# Tuning an antibody against FlgN, swap by swap

The target is the flagellar biosynthesis protein FlgN from Clostridiaceae. Its site is a mostly helical surface that mixes charged and hydrophobic side chains, and the binder is an antibody Fv. Every structure and change in binding here is computed, and none has been checked by measurement.

Target sequence: MLLELKHIMEEEYTVLKKLLEALREQNRYLVRREAFNLDKIVKILEERSKNVALLEMKRRKLTKNRPMREIIEEAKDDNLKKIYEDIVEVLQKMQFQKDTNEALIKHGMIFTHQMLRALNPNVEAKTYNSIGRSR

Starting design: VH: QVQLVQSGAEVKKPGASVKVSCKASGYTFTEEYIHWVRQAPGQGLEWMGYIRPKNDYKSYHQNFKDRVTMTRDTSISTAYMELSRLRSDDTAVYYCARAEQQYFPDNPLEIWGQGTTVTVSS VL: DIVMSQSPSSLSASVGDRVTITCKSSQSVLNLLTGLNYLAWYQQKPGKSPKLLIYYADTRASGVPDRFSGSGSGTDFTLTISSLQPEDFATYYCQQSSSGYTFGQGTKLEIK

In silico complex, binder last:
């Protein structure tokens, strides 16, 4: 169990870093208003999110949904603890980057609606739910 | 035994600040998130924000971001919430709560402090 | 913010009754990276701190009696108490943690 758990977590860490990279690319495309690249990066984000979800399902099945804190404390394995902390840190960075990108999307959509209404009041506005979150 | 013990009740005037402490014991303080939630008399629960004690990372609800400061002192396993420019509608019980750091963030609030009553009256 | 709406706001029931409380979110609380619904239920008795009952929509917290169960997904969730006991007199809150933390307005359960 412990060796298999470390393998799953190392693989998950790798995919999470790639997902963080994609979020950072999304940020750059939002700032630069690169519409073609924005459409492209959304597909990459979806693909990498699916990969994380599959690995997470494997980890939860292997650990029988036990809290990772309990497993780390029982195992007393410095390598497992380090992998766990690295994952926690990358998830924290991802949350920050995701929130930043969502704020940019929200402001960009508001600005676009205001501009279209100012230039042509009869232009039908595109409807968005609260933010550009995928679901 | 995991426990969060909060500072005592406070009475404040409008415009003042209040700083509530939350002392953790029974676990490694730096490993888990501390959240702050308040409850006005007869009202529901309102989330204010959280802090990660290990690296001082903070996330505040937009309604409080201009007035709240969340801090911690890892040497005494204590988190703090300071709310400034108090108004009468800030009268509430203020709770700290621990969210277990799972792999992924945003876990439930499993351990709660006893609450700190803050009364703001002129 | 994701708005959480509970129904009913209050109800009265007798010991032994089956009680159902519903919670609806303004948008999905499914976490895309885990495939889990980040929906929790709390019990709060007068003068006490909230107590976690259910998390991930349907997982009972440690020490919570079997009569408490959660169900639902996406935007629609239900807390069920299968056989109401006198100690279950309390206010119940749902809470999402998919995007920030938001609580429902609460459901006060009174025992007849």

Binder residues carry HC (heavy chain) or LC (light chain), and residues without a prefix belong to the target. Numbering runs sequentially along each chain rather than by an antibody scheme. Each trial is compared with the baseline, the best design so far.

## Trial 1: HC F104→H and LC L32→E

HC F104, in CDR-H3, rests against E56 and L91, while LC L32, in CDR-L1, grazes S49 and A53. Is predicted binding impaired by histidine and glutamate, respectively?

Prediction: Yes, impaired. The variant has no reliable pose. Both swaps make hydrophobic side chains more polar, which may cost packing, but their effects cannot be separated.

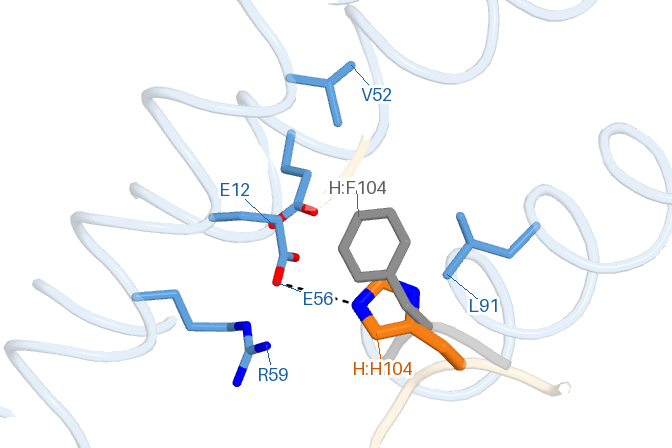
HC F104→H near E12, V52, E56, R59 and L91, with the old side chain gray, the new one orange and target residues blue. Each close-up shows one of several predicted models, with close polar atoms joined by dashes; the text goes by what most predictions agree on, which may be fewer bonds.

## Trial 2: HC E32→R

HC E32, in CDR-H1, forms a salt bridge with R69. Consider arginine here. Does it raise, lower or preserve predicted binding?

Prediction: Lowers it sharply. No dependable pose emerges, but reversing the charge probably turns attraction to R69 into repulsion.

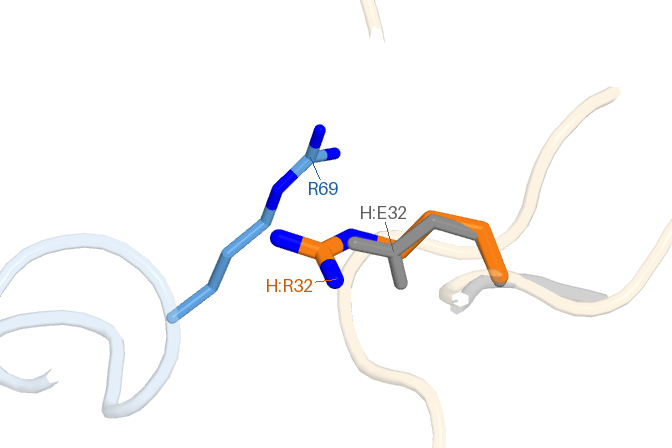
HC E32→R beside R69, with the variant laid onto the baseline's pose.

## Trial 3: HC F104→V

Valine replaces the HC F104 ring that lies against E56 and L91. Is that bad news for modelled binding?

Prediction: Yes, it's bad news. The pose is uncertain. Since valine is hydrophobic too, the ring's size or shape likely matters.

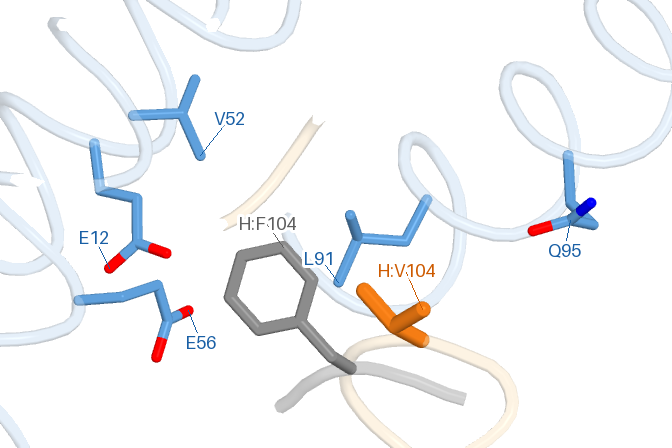
HC F104→V with E12, V52, E56, L91 and Q95.

## Trial 4: HC N55→T

HC N55, in CDR-H2, has no steady hold on the target. Up, down or flat: where does threonine send predicted binding?

Prediction: Down. The variant cannot be placed confidently, and the contacts do not explain the loss.

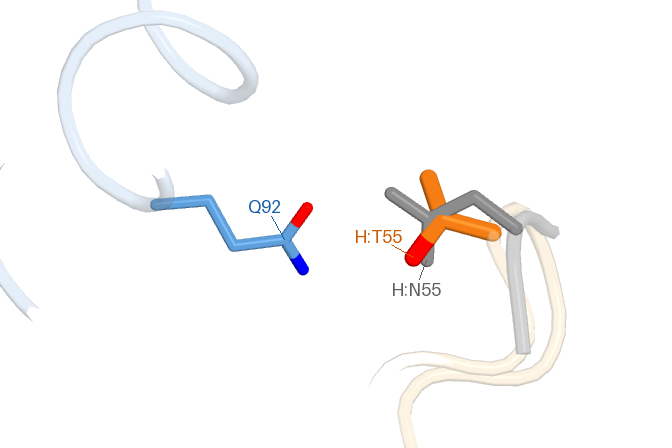
HC N55→T near Q92, with the variant laid onto the baseline's pose.

## Trial 5: HC R98→D

HC R98, at the base of CDR-H3, also lacks a lasting target contact. Is the aspartate variant expected to be a stronger binder or a weaker one?

Prediction: A weaker one. With no trustworthy pose, one can only suspect that the charge reversal disturbs the loop's support.

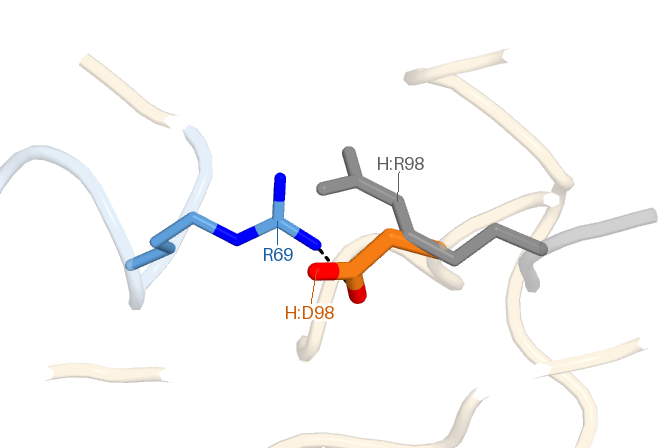
HC R98→D with R69.

## Trial 6: HC E32→D and HC Q102→D

HC E32 pairs with R69, and HC Q102, in CDR-H3, only brushes P67. Is computed binding impaired by aspartate at both?

Prediction: Not at all; it's enhanced, and both swaps enter the baseline. In a shifted pose, HC D32 keeps the salt bridge. HC D102 nestles against P67 and M68, hydrogen-bonds to the backbone of M68 and R69, and bonds to Y84 through its own backbone.

HC E100 trades P67 for a salt bridge with R69, and HC R52 reaches Q92. Short acids plausibly suit the backbone amides and positive charge around R69, though neither swap can take sole credit.

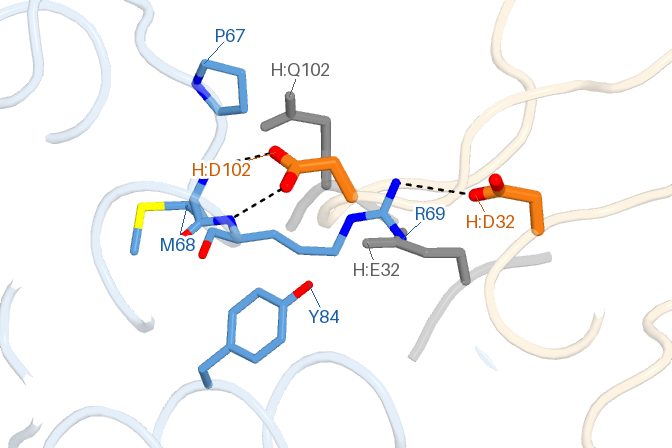
HC Q102→D and HC E32→D with P67, M68, R69 and Y84.

## Trial 7: HC Y57→L

HC Y57, in CDR-H2, leans on F96 and hydrogen-bonds to D99. Consider leucine. Does it raise, lower or preserve modelled binding?

Prediction: Lowers it greatly. Leucine finds no steady partner, the pose shifts, and HC E31 and HC D102 lose bonds to R69. The tyrosine may help orient the whole binder.

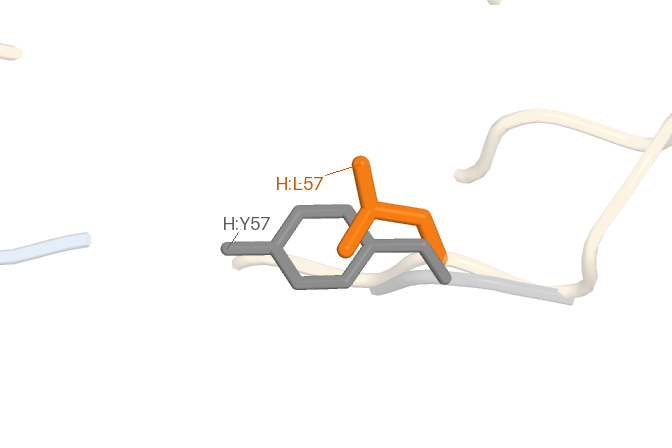
HC Y57→L, with the old binder laid onto the new pose and no target residue close enough to draw.

## Trial 8: HC D102→E and HC Y103→K

HC D102 grips the backbone of M68 and R69. HC Y103 hydrogen-bonds to E12 and sits among E56, R59, M68, Y84 and I87. Are glutamate and lysine bad news for predicted binding?

Prediction: Yes, very bad news. No clear pose results. The longer acid may overshoot its partners, or lysine's charge may sit poorly in a partly hydrophobic pocket.

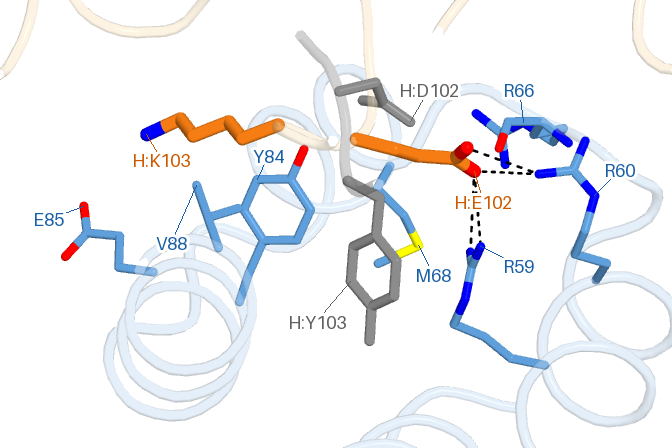
HC Y103→K and HC D102→E with R59, R60, R66, M68, Y84, E85 and V88.

## Trial 9: LC S98→V

LC S98, in CDR-L3, scarcely reaches the target's K98. Up, down or flat: how does valine move computed binding?

Prediction: Up, by a lot, and the swap joins the baseline. Valine still only skims K98. Elsewhere, HC R52 and HC K54 gain salt bridges with E89, while HC D102 loses its bond to Y84. The benefit may be indirect, as the local contact does not explain it.

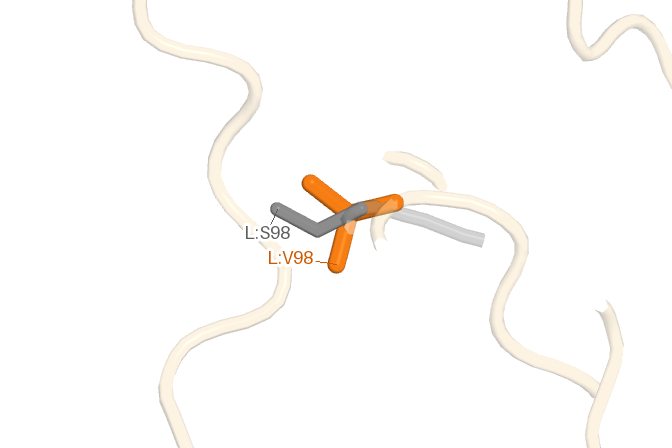
LC S98→V, with no target residue close enough to draw.

## Trial 10: HC D102→M and HC D106→S

In CDR-H3, HC D102 bonds to the backbone of M68 and R69, and HC D106 to Q95. Are methionine and serine expected to make a stronger binder or a weaker one?

Prediction: A much weaker one. The pose is unresolved. Lost hydrogen bonds are a likely cause, but either swap could be responsible.

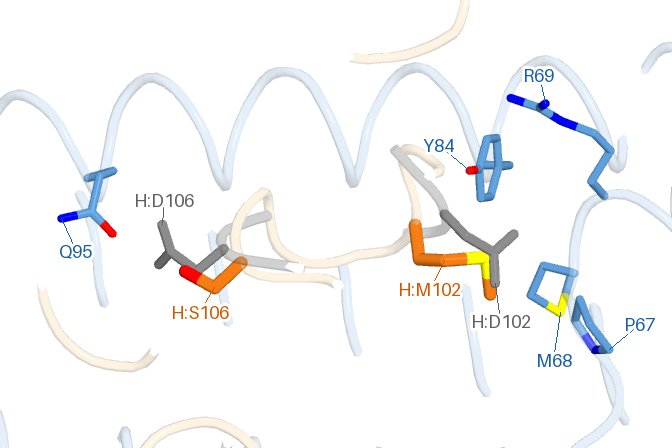
HC D102→M and HC D106→S with P67, M68, R69, Y84 and Q95.

## Trial 11: HC D102→G

Glycine removes the side chain with which HC D102 engages P67, M68 and R69. Is predicted binding impaired?

Prediction: Yes, impaired. Glycine makes only a backbone hydrogen bond to Y84. HC Q101 loses its bond to R69, and positive HC R98 now sits near that same arginine. The aspartate seems to supply both anchoring and charge balance.

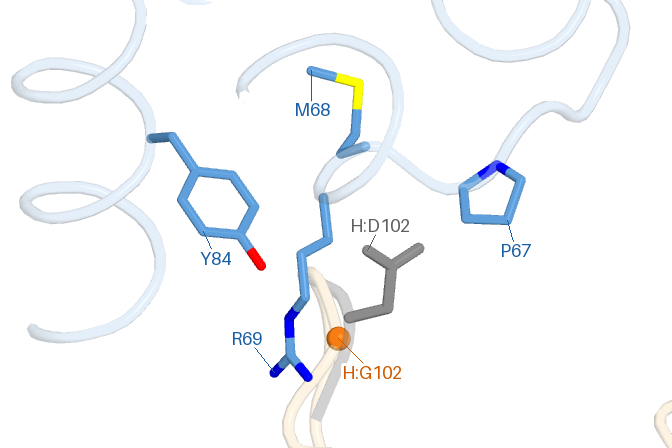
HC D102→G with P67, M68, R69 and Y84.

## Trial 12: HC P105→H

HC P105, in CDR-H3, lightly touches L91 and Q95. Consider histidine. Does it raise, lower or preserve computed binding?

Prediction: Lowers it steeply. Histidine makes no stable contact, and the E89 salt bridges vanish along with the bond from HC Y33 to Q92. Proline's rigidity probably helps shape the loop.

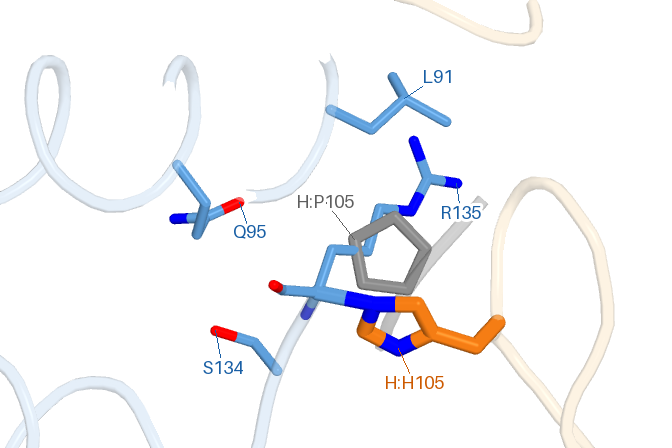
HC P105→H with L91, Q95, S134 and R135.

## Trial 13: HC D102→R

HC D102 accepts hydrogen bonds from the backbone of M68 and R69. Would arginine be bad news for modelled binding?

Prediction: Yes, it's bad news. Arginine merely grazes Y84 and V88, and a new backbone bond from HC E31 to R69 does not compensate. A long, positive donor is presumably a poor substitute for a short acceptor.

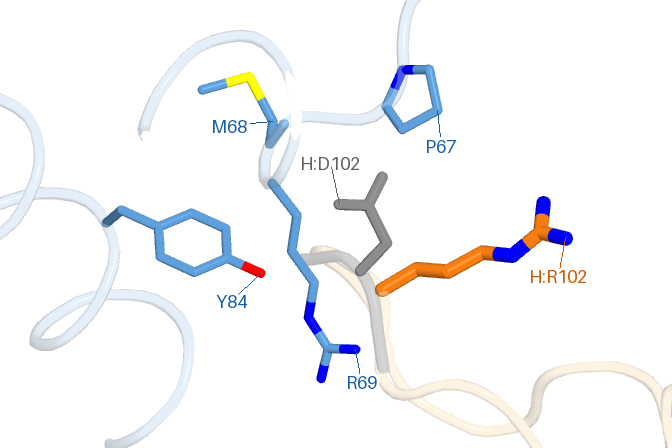
HC D102→R with P67, M68, R69 and Y84.

## Trial 14: HC Y103→F

HC Y103 hydrogen-bonds to E12 in a pocket that includes M68, Y84 and I87. Up, down or flat: what does removing its hydroxyl do to predicted binding?

Prediction: Flat, so tyrosine stays. Phenylalanine loses the hydrogen bonds to E12 and Y84 but retains most of the packing, which suggests that filling the pocket matters more.

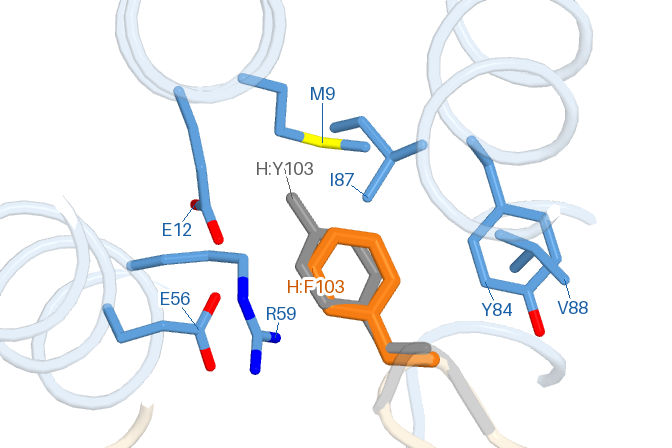
HC Y103→F with M9, E12, E56, R59, Y84, I87 and V88.

## Trial 15: HC Y33→N and HC Y103→M

HC Y33, in CDR-H1, hydrogen-bonds to Q92, while HC Y103 fills the pocket by Y84. Are asparagine and methionine expected to give a stronger binder or a weaker one?

Prediction: Neither; it is about equivalent, and the baseline stands. Asparagine has no steady contact, while methionine lies against R59, M68, Y84 and I87. The E89 salt bridges and the packing of HC Y57 on F96 also disappear, so these contacts appear dispensable here.

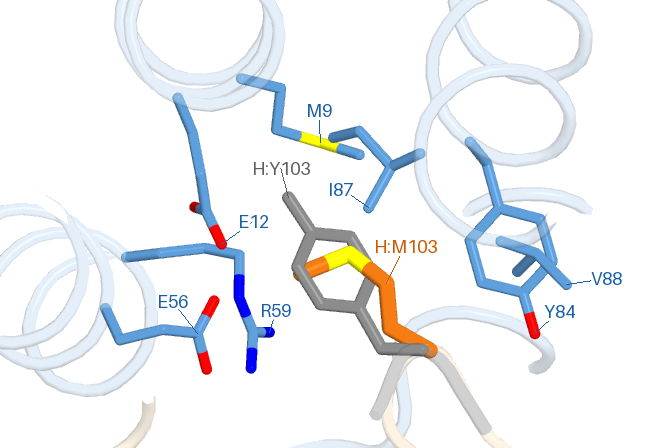
HC Y103→M with M9, E12, E56, R59, Y84, I87 and V88.

## Trial 16: LC G35→T

LC G35, in CDR-L1, makes only glancing contact with A53. Is modelled binding impaired by threonine?

Prediction: Not at all; it's enhanced, and the swap is kept. Threonine hydrogen-bonds to R60, and HC N55 gains a bond to Q92. These plausibly outweigh the losses, which include the bond from HC Y57 to D99 and a backbone bond between LC L33 and A53.

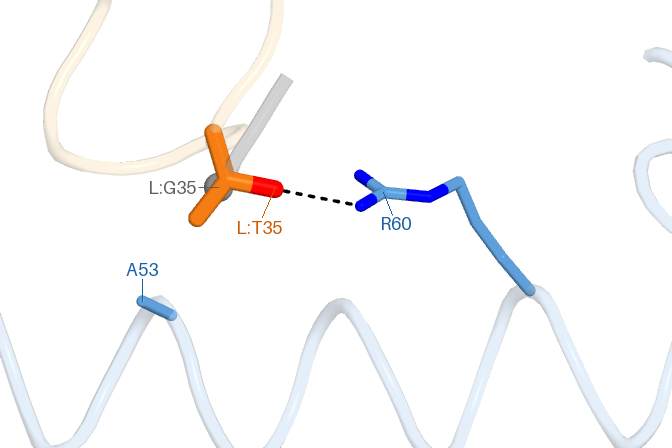
LC G35→T with A53 and R60.

## Trial 17: LC L32→Q

LC L32 just brushes S49 and A53. Consider glutamine. Does it raise, lower or preserve predicted binding?

Prediction: Preserves it, and leucine stays. Glutamine touches the same residues just as lightly, suggesting a peripheral position. Elsewhere, LC D1 gains a salt bridge with K106, and HC Y103 loses its backbone bond to Y84.

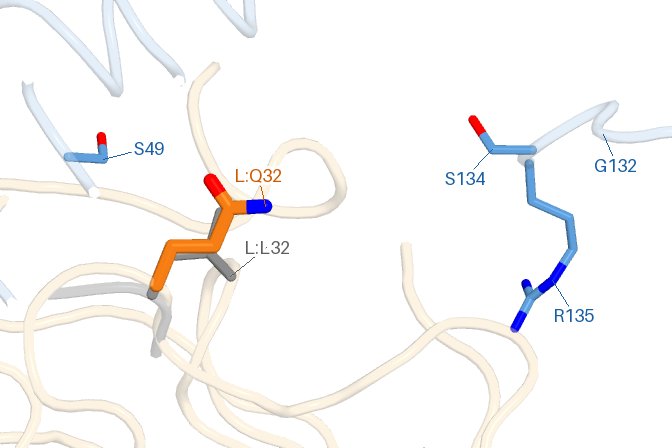
LC L32→Q with S49, G132, S134 and R135.

## The final design

The best design comes from trial 16 and carries HC E32→D, HC Q102→D, LC G35→T and LC S98→V. Its predicted binding is far better than the start's, and its interface is modelled with confidence.

Final sequence: VH: QVQLVQSGAEVKKPGASVKVSCKASGYTFTEDYIHWVRQAPGQGLEWMGYIRPKNDYKSYHQNFKDRVTMTRDTSISTAYMELSRLRSDDTAVYYCARAEQDYFPDNPLEIWGQGTTVTVSS VL: DIVMSQSPSSLSASVGDRVTITCKSSQSVLNLLTTLNYLAWYQQKPGKSPKLLIYYADTRASGVPDRFSGSGSGTDFTLTISSLQPEDFATYYCQQSVSGYTFGQGTKLEIK

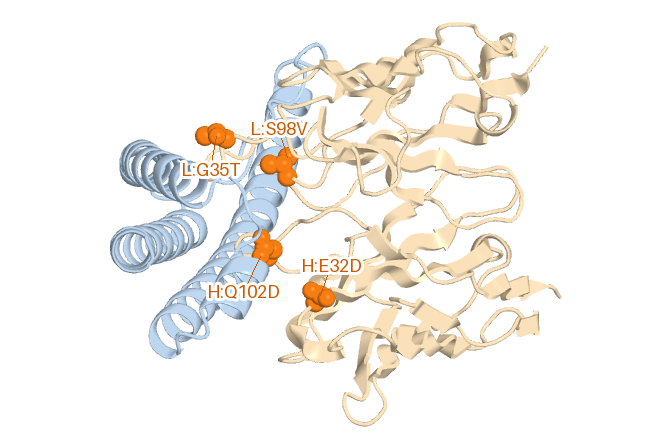
The final complex, with the target pale blue, the binder pale orange and side chains that differ from the start as orange spheres.

## What this target wants

The predictions favor acids around R69, supplied by HC E31, HC D32 and HC E100, with HC D102 holding the adjacent target backbone. They also favor a large hydrophobic side chain at HC 103, where phenylalanine matches tyrosine and methionine is tolerated alongside HC Y33→N. HC F104 provides a ring against E56 and L91.

On the light chain, the models favor a small hydrogen-bonding side chain, LC T35, facing R60, with LC L33 resting on L19 and V52. Valine is preferred at LC 98, though the reason is unclear.

The predictions argue against arginine at HC 32, glycine or arginine at HC 102, and replacing the rings of HC Y57 or HC F104 with smaller aliphatic groups. They also favor keeping HC N55, HC R98 and HC P105, where swaps are costly even when the original residue hardly touches the target.